# Reading the interface between a nanobody and FliT

This site on the flagellar protein FliT, from a PVC group bacterium, poses a problem of mixed chemistry. Acidic and basic side chains sit beside nonpolar ones, across helices and a proline-rich loop. A binder has to cover the greasy patches without stripping water from charges it cannot satisfy.

Target sequence: MSDQEIIAVLVKERERCRQLVQLYQSLRAARDQGALPDPEVLQTANRILTQVLTHIRDLPRKPSTSLDTEDNRQEARRLLREIGDLLERAIVAERETRERATPKPAPPAGAVMNRAMRMYAGT

Starting nanobody: QVQLVESGGGLVQPGGRLRLSCAASGFTDRLFRMQWYRQSPGTERELVAAIGVWSPRTDYGDSVKGRFTISRDNAKTTVYLEMNSLKPEDTATYYCSALSYRDEYWGRGTQVTVSS

Structure prediction before any mutation:
Amino acid sequence: MSDQEIIAVLVKERERCRQLVQLYQSLRAARDQGALPDPEVLQTANRILTQVLTHIRDLPRKPSTSLDTEDNRQEARRLLREIGDLLERAIVAERETRERATPKPAPPAGAVMNRAMRMYAGT
Amino acid sequence: QVQLVESGGGLVQPGGRLRLSCAASGFTDRLFRMQWYRQSPGTERELVAAIGVWSPRTDYGDSVKGRFTISRDNAKTTVYLEMNSLKPEDTATYYCSALSYRDEYWGRGTQVTVSS
Repeated sequence: MSDQEIIAVLVKERERCRQLVQLYQSLRAARDQGALPDPEVLQTANRILTQVLTHIRDLPRKPSTSLDTEDNRQEARRLLREIGDLLERAIVAERETRERATPKPAPPAGAVMNRAMRMYAGT
Repeated sequence: QVQLVESGGGLVQPGGRLRLSCAASGFTDRLFRMQWYRQSPGTERELVAAIGVWSPRTDYGDSVKGRFTISRDNAKTTVYLEMNSLKPEDTATYYCSALSYRDEYWGRGTQVTVSS
């Protein structure tokens, strides 16, 4: 996977995370008005979260497939920090909309993001 | 399994300073957010400050903005709460909390008492 392909994946996932935040913010707004969460919106948000985590999980794991230039490393770092912020906001908002926590079949978000940060953002 | 251990609480005069620490151990690689909560007798637990693991984003409760600072040592998985200009109203048990996607972890708390 080339540097351009890795950056392209991260750009797409950042956009998916933005959509995810909007969906959970709408669910929270409805809950604040006493409405039950829309099942279709919950299902769409679950699907998007699973897609984001799957695509980030499947990024190259070894340095030999990592980014080659400092510019590409800085861009990937910026994108991962933005994705991380958006995911934190989305997951916190999702927890605020649930009456009970239900385990999800999606990959564990913390492990996925922390590994990606170590590989590409140096944290 | 994550364990959280708070330290740094104590007795301090109004206007004083304290620094709380929360050390996380165990399977900490799944954590994405760490938080400080406080609770006084007869009240509900309230958020004091929070910090992201994936980003440097911080959040503060309205009553502590400008007086308290949360920070994190990435290398040691330790979170700090620097408390300045302490008031009697800040007297509470302070709890460290950490979030993973599915779970929320809590420390046992450390007492902060602000009194003349």

Nothing here is measured: all structures and outcomes come from a predictive model. Numbering runs sequentially along each chain, not by an antibody scheme.

Initially, the binder's Phe32 (CDR1), Trp54 (CDR2) and Tyr101 (CDR3) gather around the target's Ile91, while its Arg57 and Glu104 form salt bridges with the target's Asp85 and Arg95, respectively. Each mutant is built on and compared with the template, the best design so far.

## R102N

Q: How does R102N affect the predicted favourability of binding?

A: It goes up, and this mutant becomes the template. In CDR3, Arg102 only grazes the target's Arg95, whereas Asn102 hydrogen-bonds to the target's Arg98 and Lys104 backbone. A neutral amide plausibly suits these basic surroundings better. In CDR2, Trp54 gains packing on the target's Met117, and Ser55 gains hydrogen bonding to its Glu88.

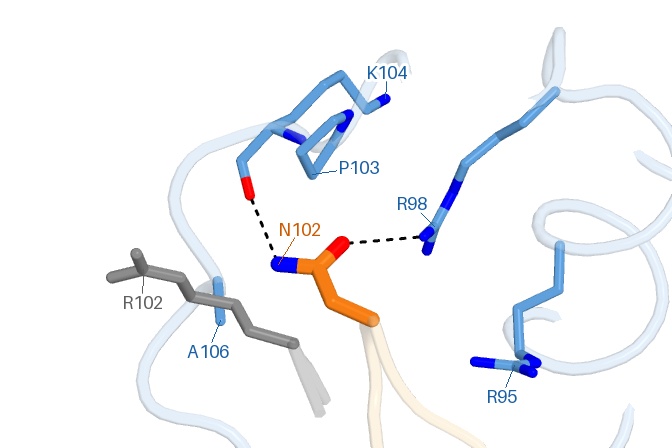
R102N, with the old side chain gray, the new one orange, and target residues including Arg95, Arg98 and Lys104 blue. Dashes in these pictures mark polar contacts in a single prediction; only those that persist from model to model count as bonds in the text.

## R30F

Q: What would you expect if R30F were applied to the binder?

A: Expect much weaker predicted binding. Arg30 in CDR1 has no steady target contact to lose, yet the mutant cannot be placed confidently. The contacts do not explain this.

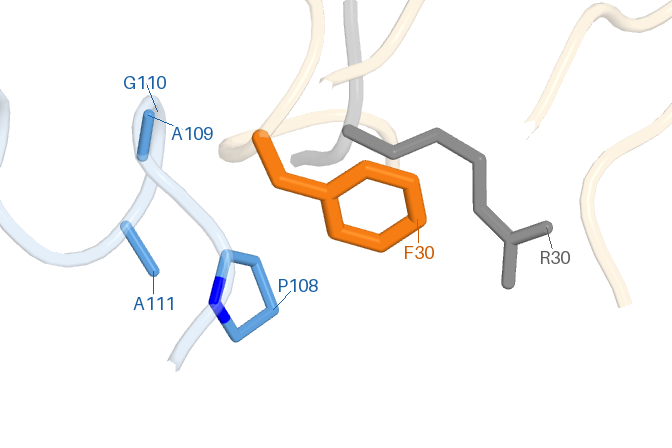
R30F beside the target's Pro108, Ala109, Gly110 and Ala111.

## G52Y

Q: Suppose G52Y were introduced. What would happen to binding?

A: It is predicted to weaken sharply, with no reliable pose. Gly52 in CDR2 lightly brushes the target's Glu88. A large ring may be hard to accommodate in this particular template.

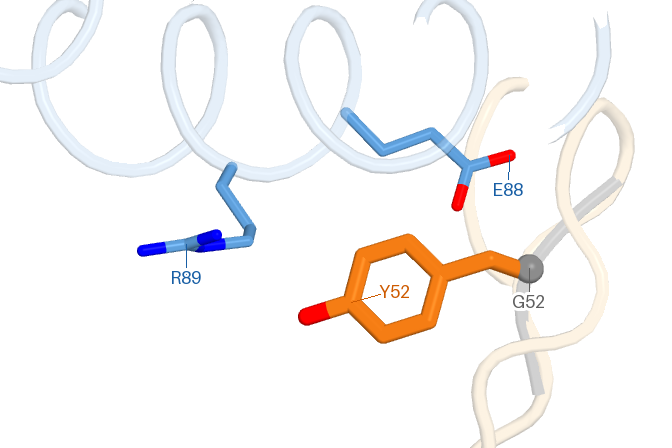
G52Y laid onto the template's pose, near the target's Glu88 and Arg89.

## Y101L

Q: Would ordering Y101L give me a better binder?

A: No, the prediction is a worse one. Tyr101 in CDR3 lies against the target's Ile91, Glu94, Arg98, Ala106 and Pro107, and its backbone hydrogen-bonds to Arg95 and Arg98. Leucine keeps only Ile91, and the binder's Trp54 loses the target's Met117. Being hydrophobic seems insufficient without the ring's reach.

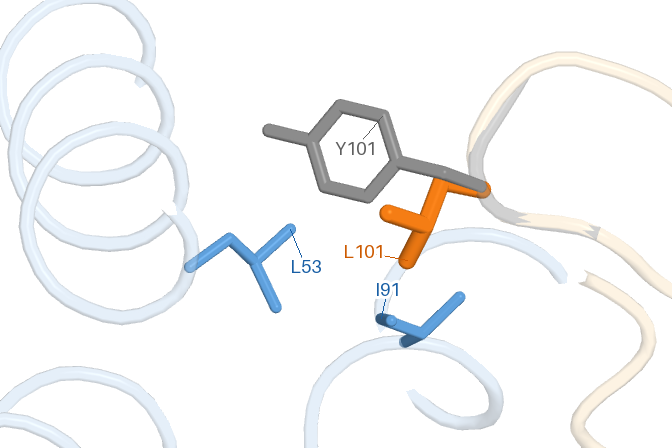
Y101L near the target's Leu53 and Ile91, with the old binder laid onto the new pose.

## D29N+R33K+W54Y+D103E

Q: How does D29N+R33K+W54Y+D103E compare with the template in affinity?

A: Its predicted affinity falls far short, and no dependable pose emerges. In the template, the backbones of Asp29 and Asp103 hydrogen-bond to the target's Asn114 and Arg95, respectively, and Arg33 skims its Val92. Trp54 fits among the target's Gly84, Leu87, Glu88, Ile91, Ala109, Met113 and Met117 and hydrogen-bonds to Asn114. Shrinking that ring is a reasonable suspect, but no replacement is isolated.

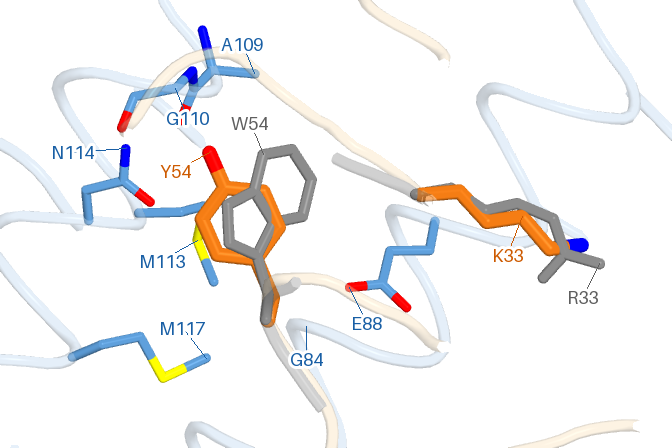
W54Y and R33K laid onto the template's pose, with target residues including Glu88, Met113, Asn114 and Met117.

## S55T

Q: How is the computed favourability of binding affected by S55T?

A: It drops steeply, leaving the pose uncertain. Ser55 in CDR2 rests on the target's Asp85 and hydrogen-bonds to its Glu88 through both backbone and side chain. Threonine retains a hydroxyl, but its added methyl may crowd this close fit.

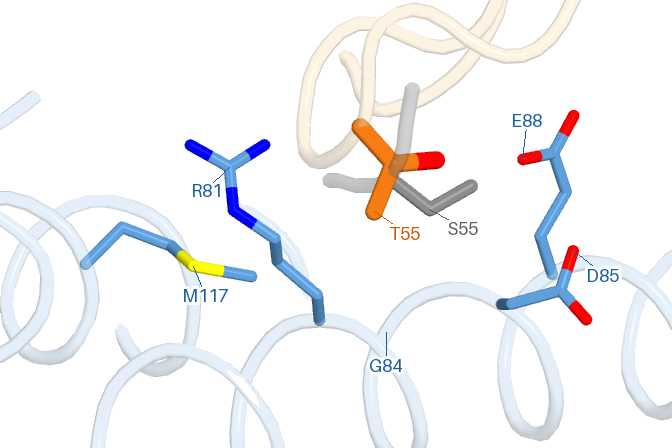
S55T among the target's Arg81, Gly84, Asp85, Glu88 and Met117.

## R33K+G52A+Y101L+N102Q

Q: What would you expect from R33K+G52A+Y101L+N102Q?

A: Expect far weaker binding in the model, which finds no convincing pose. Arg33 and Gly52 make only glancing contacts, but Tyr101 and Asn102 hold CDR3 against the target's Arg98 and neighbouring loop. Y101L is already unfavourable alone, and the longer glutamine might misplace the amide. Their shares cannot be separated.

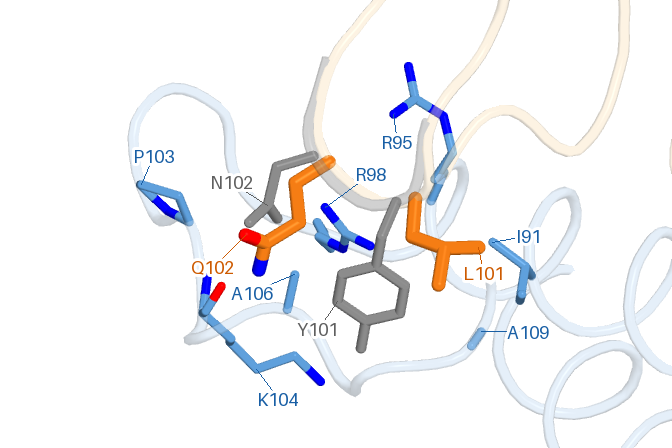
Y101L and N102Q laid onto the template's pose, near the target's Ile91, Arg95, Arg98 and Lys104.

## D29P+F32L+N102I+D103E

Q: Suppose D29P+F32L+N102I+D103E were introduced. What would happen?

A: Predicted binding deteriorates badly, without a trustworthy pose. The template's Phe32 covers the target's Glu88, Ile91 and Val92, and leucine offers less surface. Isoleucine cannot reproduce Asn102's side-chain hydrogen bonds. Asp29 and Asp103 both bond through their backbones, which proline in particular could disturb. Any of these may contribute.

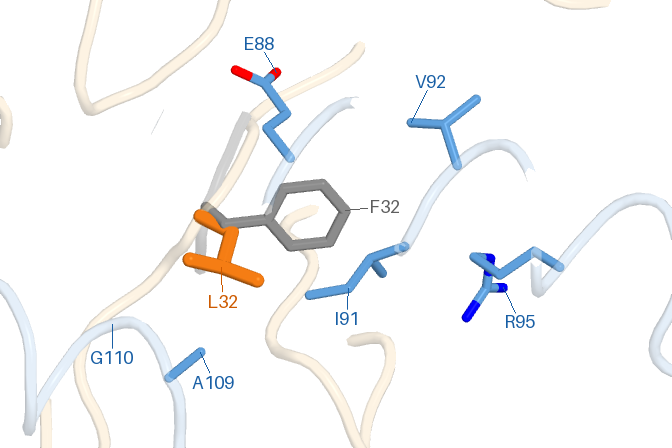
F32L near the target's Glu88, Ile91, Val92 and Arg95.

## P56R

Q: Would ordering P56R give me a better binder?

A: Yes, according to the prediction, and it becomes the template. Pro56 in CDR2 packs against the target's Arg81. Arginine does too, while bringing like charges close, so the contacts do not readily explain the gain. Removing proline may relax the loop, or positive charge may suit the target's nearby acids.

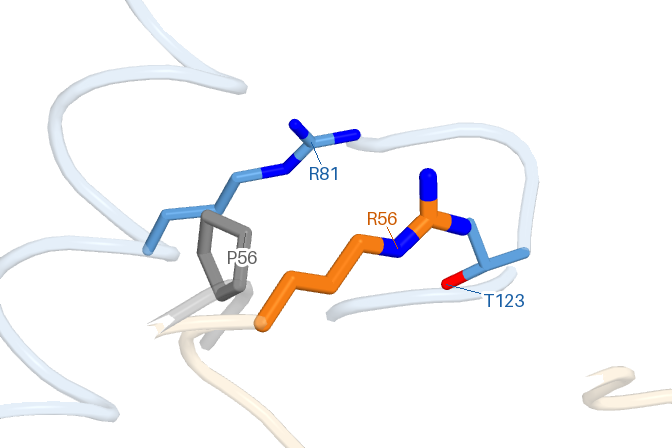
P56R with the target's Arg81 and Thr123.

## R30F+L31P+G52Y+E104D

Q: How does R30F+L31P+G52Y+E104D compare with the template in affinity?

A: It is predicted to outperform the template, and takes its place. Phe30 settles on the target's Gly110 and Ala111, where arginine had no steady contact. Tyr52 packs against the target's Glu88, and Asp104 turns a faint contact with its Arg95 into a salt bridge. Pro31, like the leucine before it, has no steady partner. Elsewhere, Tyr101 trades packing on the target's Arg98 and Ala106 for Leu49 and Lys104, and the binder's Asp29 loses its backbone hydrogen bond.

R30F and G52Y each fare very badly alone in an earlier template, so their effects apparently depend on context. No single replacement can take the credit.

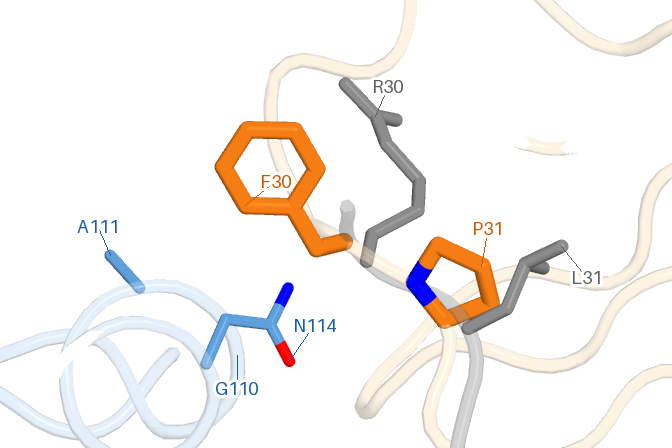
R30F and L31P near the target's Gly110, Ala111 and Asn114.

## F30W+Y52H+V53Y+D103E

Q: How does F30W+Y52H+V53Y+D103E affect the modelled favourability of binding?

A: It goes down a long way. Trp30 gives up the target's Gly110 and Ala111 and merely brushes Asn114. His52 adds a hydrogen bond to the target's Glu88, but binder positions 53, 54 and 55 lose their backbone bonds to it. Glu103 stays as peripheral as aspartate was. Disruption around Glu88 is a plausible cause, though no one replacement is implicated.

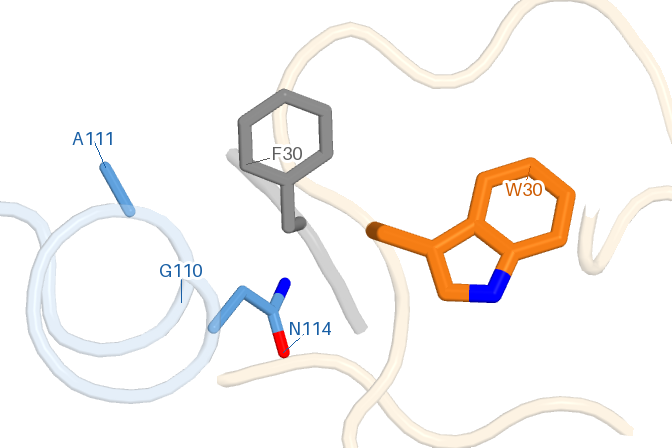
F30W with the target's Gly110, Ala111 and Asn114.

## Y101G

Q: What would you expect if Y101G were applied?

A: Expect weaker binding, by the model's estimate. Glycine keeps the backbone hydrogen bond to the target's Arg95 but loses the one to Arg98, along with packing on Leu49, Ile91, Lys104 and Pro105. New bonds from the binder's Asp29 to the backbone of the target's Gly110 and Ala111 do not compensate. As with leucine, the missing ring probably matters.

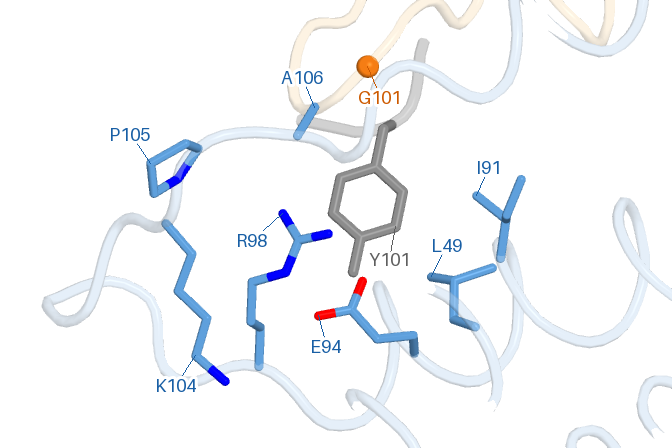
Y101G among target residues including Leu49, Ile91, Arg98, Lys104 and Pro105.

## R56D

Q: Suppose R56D were introduced. What would happen to binding?

A: It is predicted to weaken greatly, and the pose becomes unreliable. Arg56 touches the target's Thr123 and sits near its Arg81, so an acid looks attractive on paper. However, CDR2 also faces the target's Asp85 and Glu88, which may repel added negative charge.

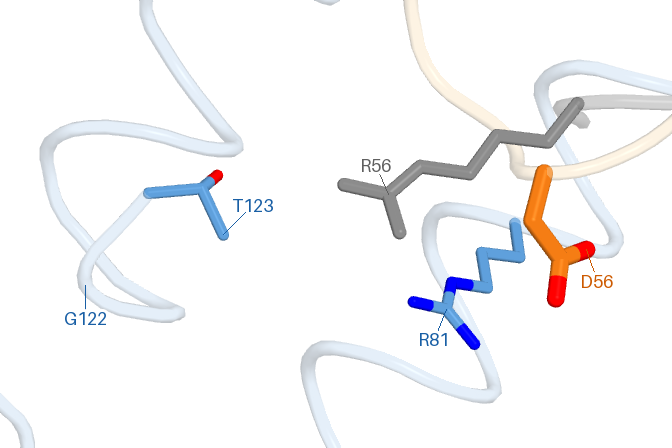
R56D near the target's Arg81, Gly122 and Thr123.

## F32W+R57K+Y101W+D104T

Q: Would ordering F32W+R57K+Y101W+D104T give me a better binder?

A: No, a much worse one is predicted, with no settled pose. Phe32 and Tyr101 both lean on the target's Ile91, where larger rings could compete for room. Lysine may alter Arg57's salt bridge with the target's Asp85, and threonine cannot form Asp104's with its Arg95. These possibilities remain entangled.

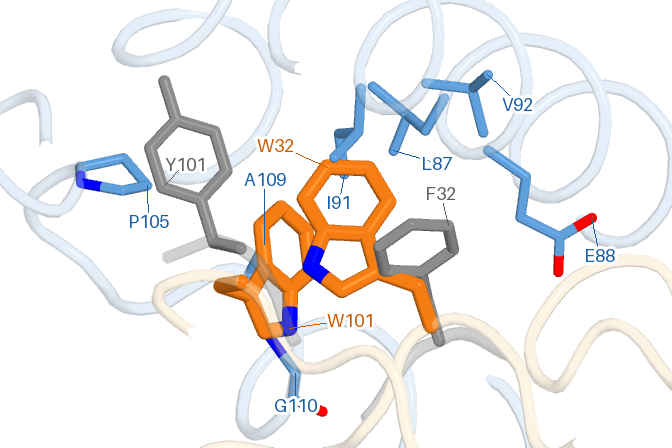
Y101W and F32W laid onto the template's pose, near the target's Glu88, Ile91, Val92 and Pro105.

## Y52G+R56P+N102R+D104E

Q: How does Y52G+R56P+N102R+D104E compare with the template in affinity?

A: It falls well short in the prediction. This restores the starting residues except for Phe30 and Pro31, so that pair alone is evidently insufficient. Gly52 scarcely reaches the target's Glu88, and Pro56 has no steady contact. Arg102 packs on the target's Lys104 but forfeits hydrogen bonds to its Arg98 and Thr102 backbone. Glu104 still pairs with the target's Arg95, suggesting that the loss lies elsewhere.

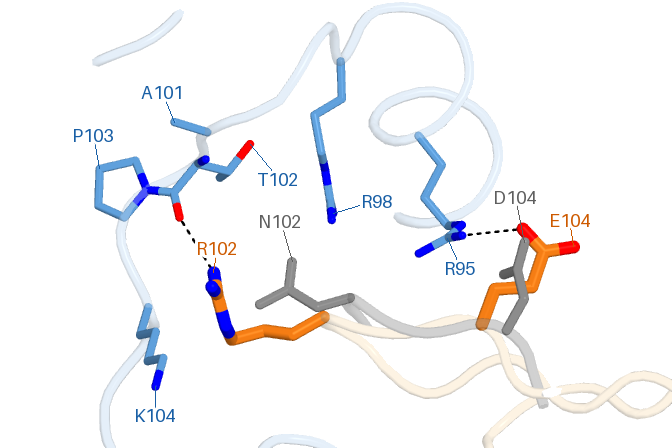
N102R and D104E with target residues including Arg95, Arg98, Thr102 and Lys104.

## D103W

Q: How is the predicted favourability of binding affected by D103W?

A: It is essentially unaffected, so the template stays. Asp103 in CDR3 grazes the target's Arg95, while tryptophan rests on its Pro103. This position seems to lie at the rim, where extra packing brings little benefit.

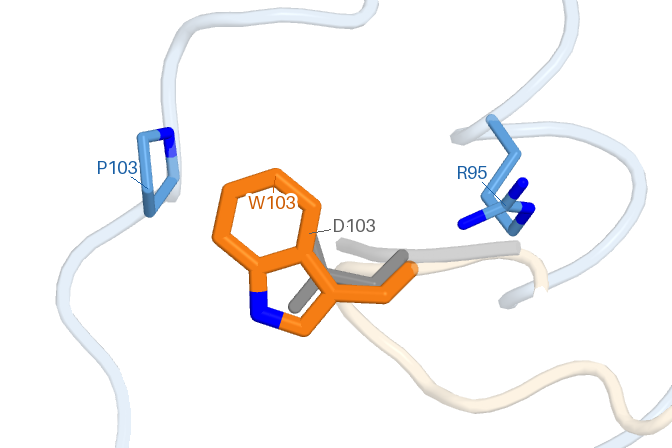
D103W with the target's Arg95 and Pro103.

## R57L

Q: What would you expect if R57L were applied?

A: Expect much weaker modelled binding, in a shifted pose. Arg57 in CDR2 forms a salt bridge with the target's Asp85, despite lying near its Arg89. Leucine hardly touches Asp85 and cannot balance its charge, which likely contributes to the loss.

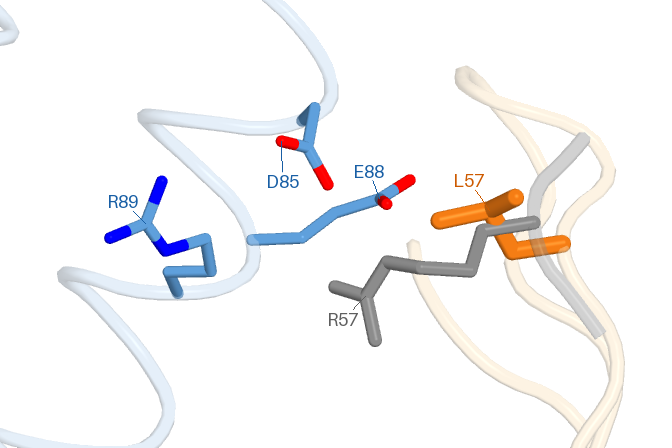
R57L near the target's Asp85, Glu88 and Arg89.

## R57G

Q: Suppose R57G were introduced. What would happen to binding?

A: It is predicted to weaken, though less than with leucine. Glycine makes no steady contact, and the binder's Tyr101 loses packing on the target's Lys104. Both mutants lack the salt bridge, but leucine may pay extra for placing nonpolar bulk among charges.

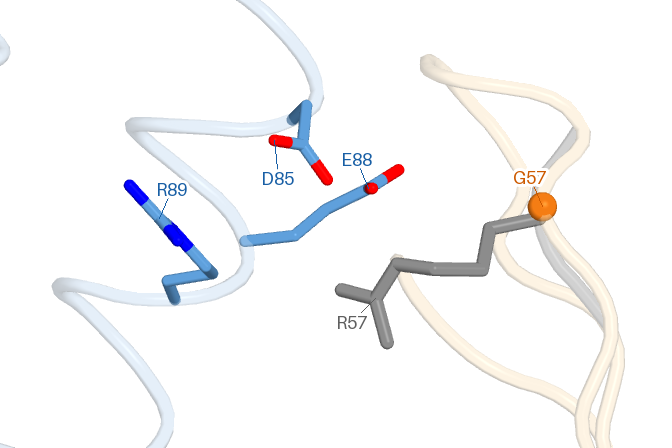
R57G near the target's Asp85, Glu88 and Arg89.

## The resulting design

The best design is R30F+L31P+G52Y+P56R+R102N+E104D. It has a confidently modelled interface and is predicted to bind far better than the starting nanobody.

Final sequence: QVQLVESGGGLVQPGGRLRLSCAASGFTDFPFRMQWYRQSPGTERELVAAIYVWSRRTDYGDSVKGRFTISRDNAKTTVYLEMNSLKPEDTATYYCSALSYNDDYWGRGTQVTVSS

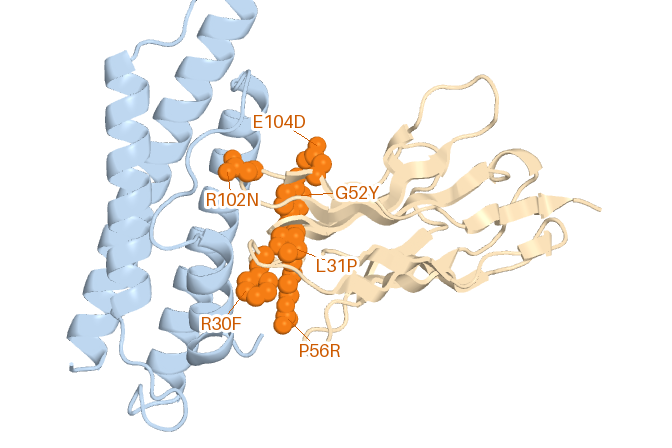
The final complex, with the target pale blue, the binder pale orange and side chains that differ from the start shown as orange spheres.

## What this target wants

The predictions favor aromatic cover around the target's Ile91, supplied by the binder's Phe32, Trp54 and Tyr101. Tyrosine at 101 has the most direct support, since both smaller residues tried alone do worse.

In CDR2, they favor backbone hydrogen bonds from positions 53 to 55 to the target's Glu88, a compact serine at 55, and arginines at 56 and 57, the latter pairing with the target's Asp85. In CDR3, they favor neutral, polar Asn102 beside the target's Arg98 and an acid at 104 facing its Arg95. Binder position 103 appears more tolerant. Phe30 and Tyr52 are supported only in combination, alongside Pro31, Arg56 and Asp104.

The models argue against threonine at 55, aspartate at 56, leucine or glycine at 57 or 101, and assuming that a replacement behaves alike in every template.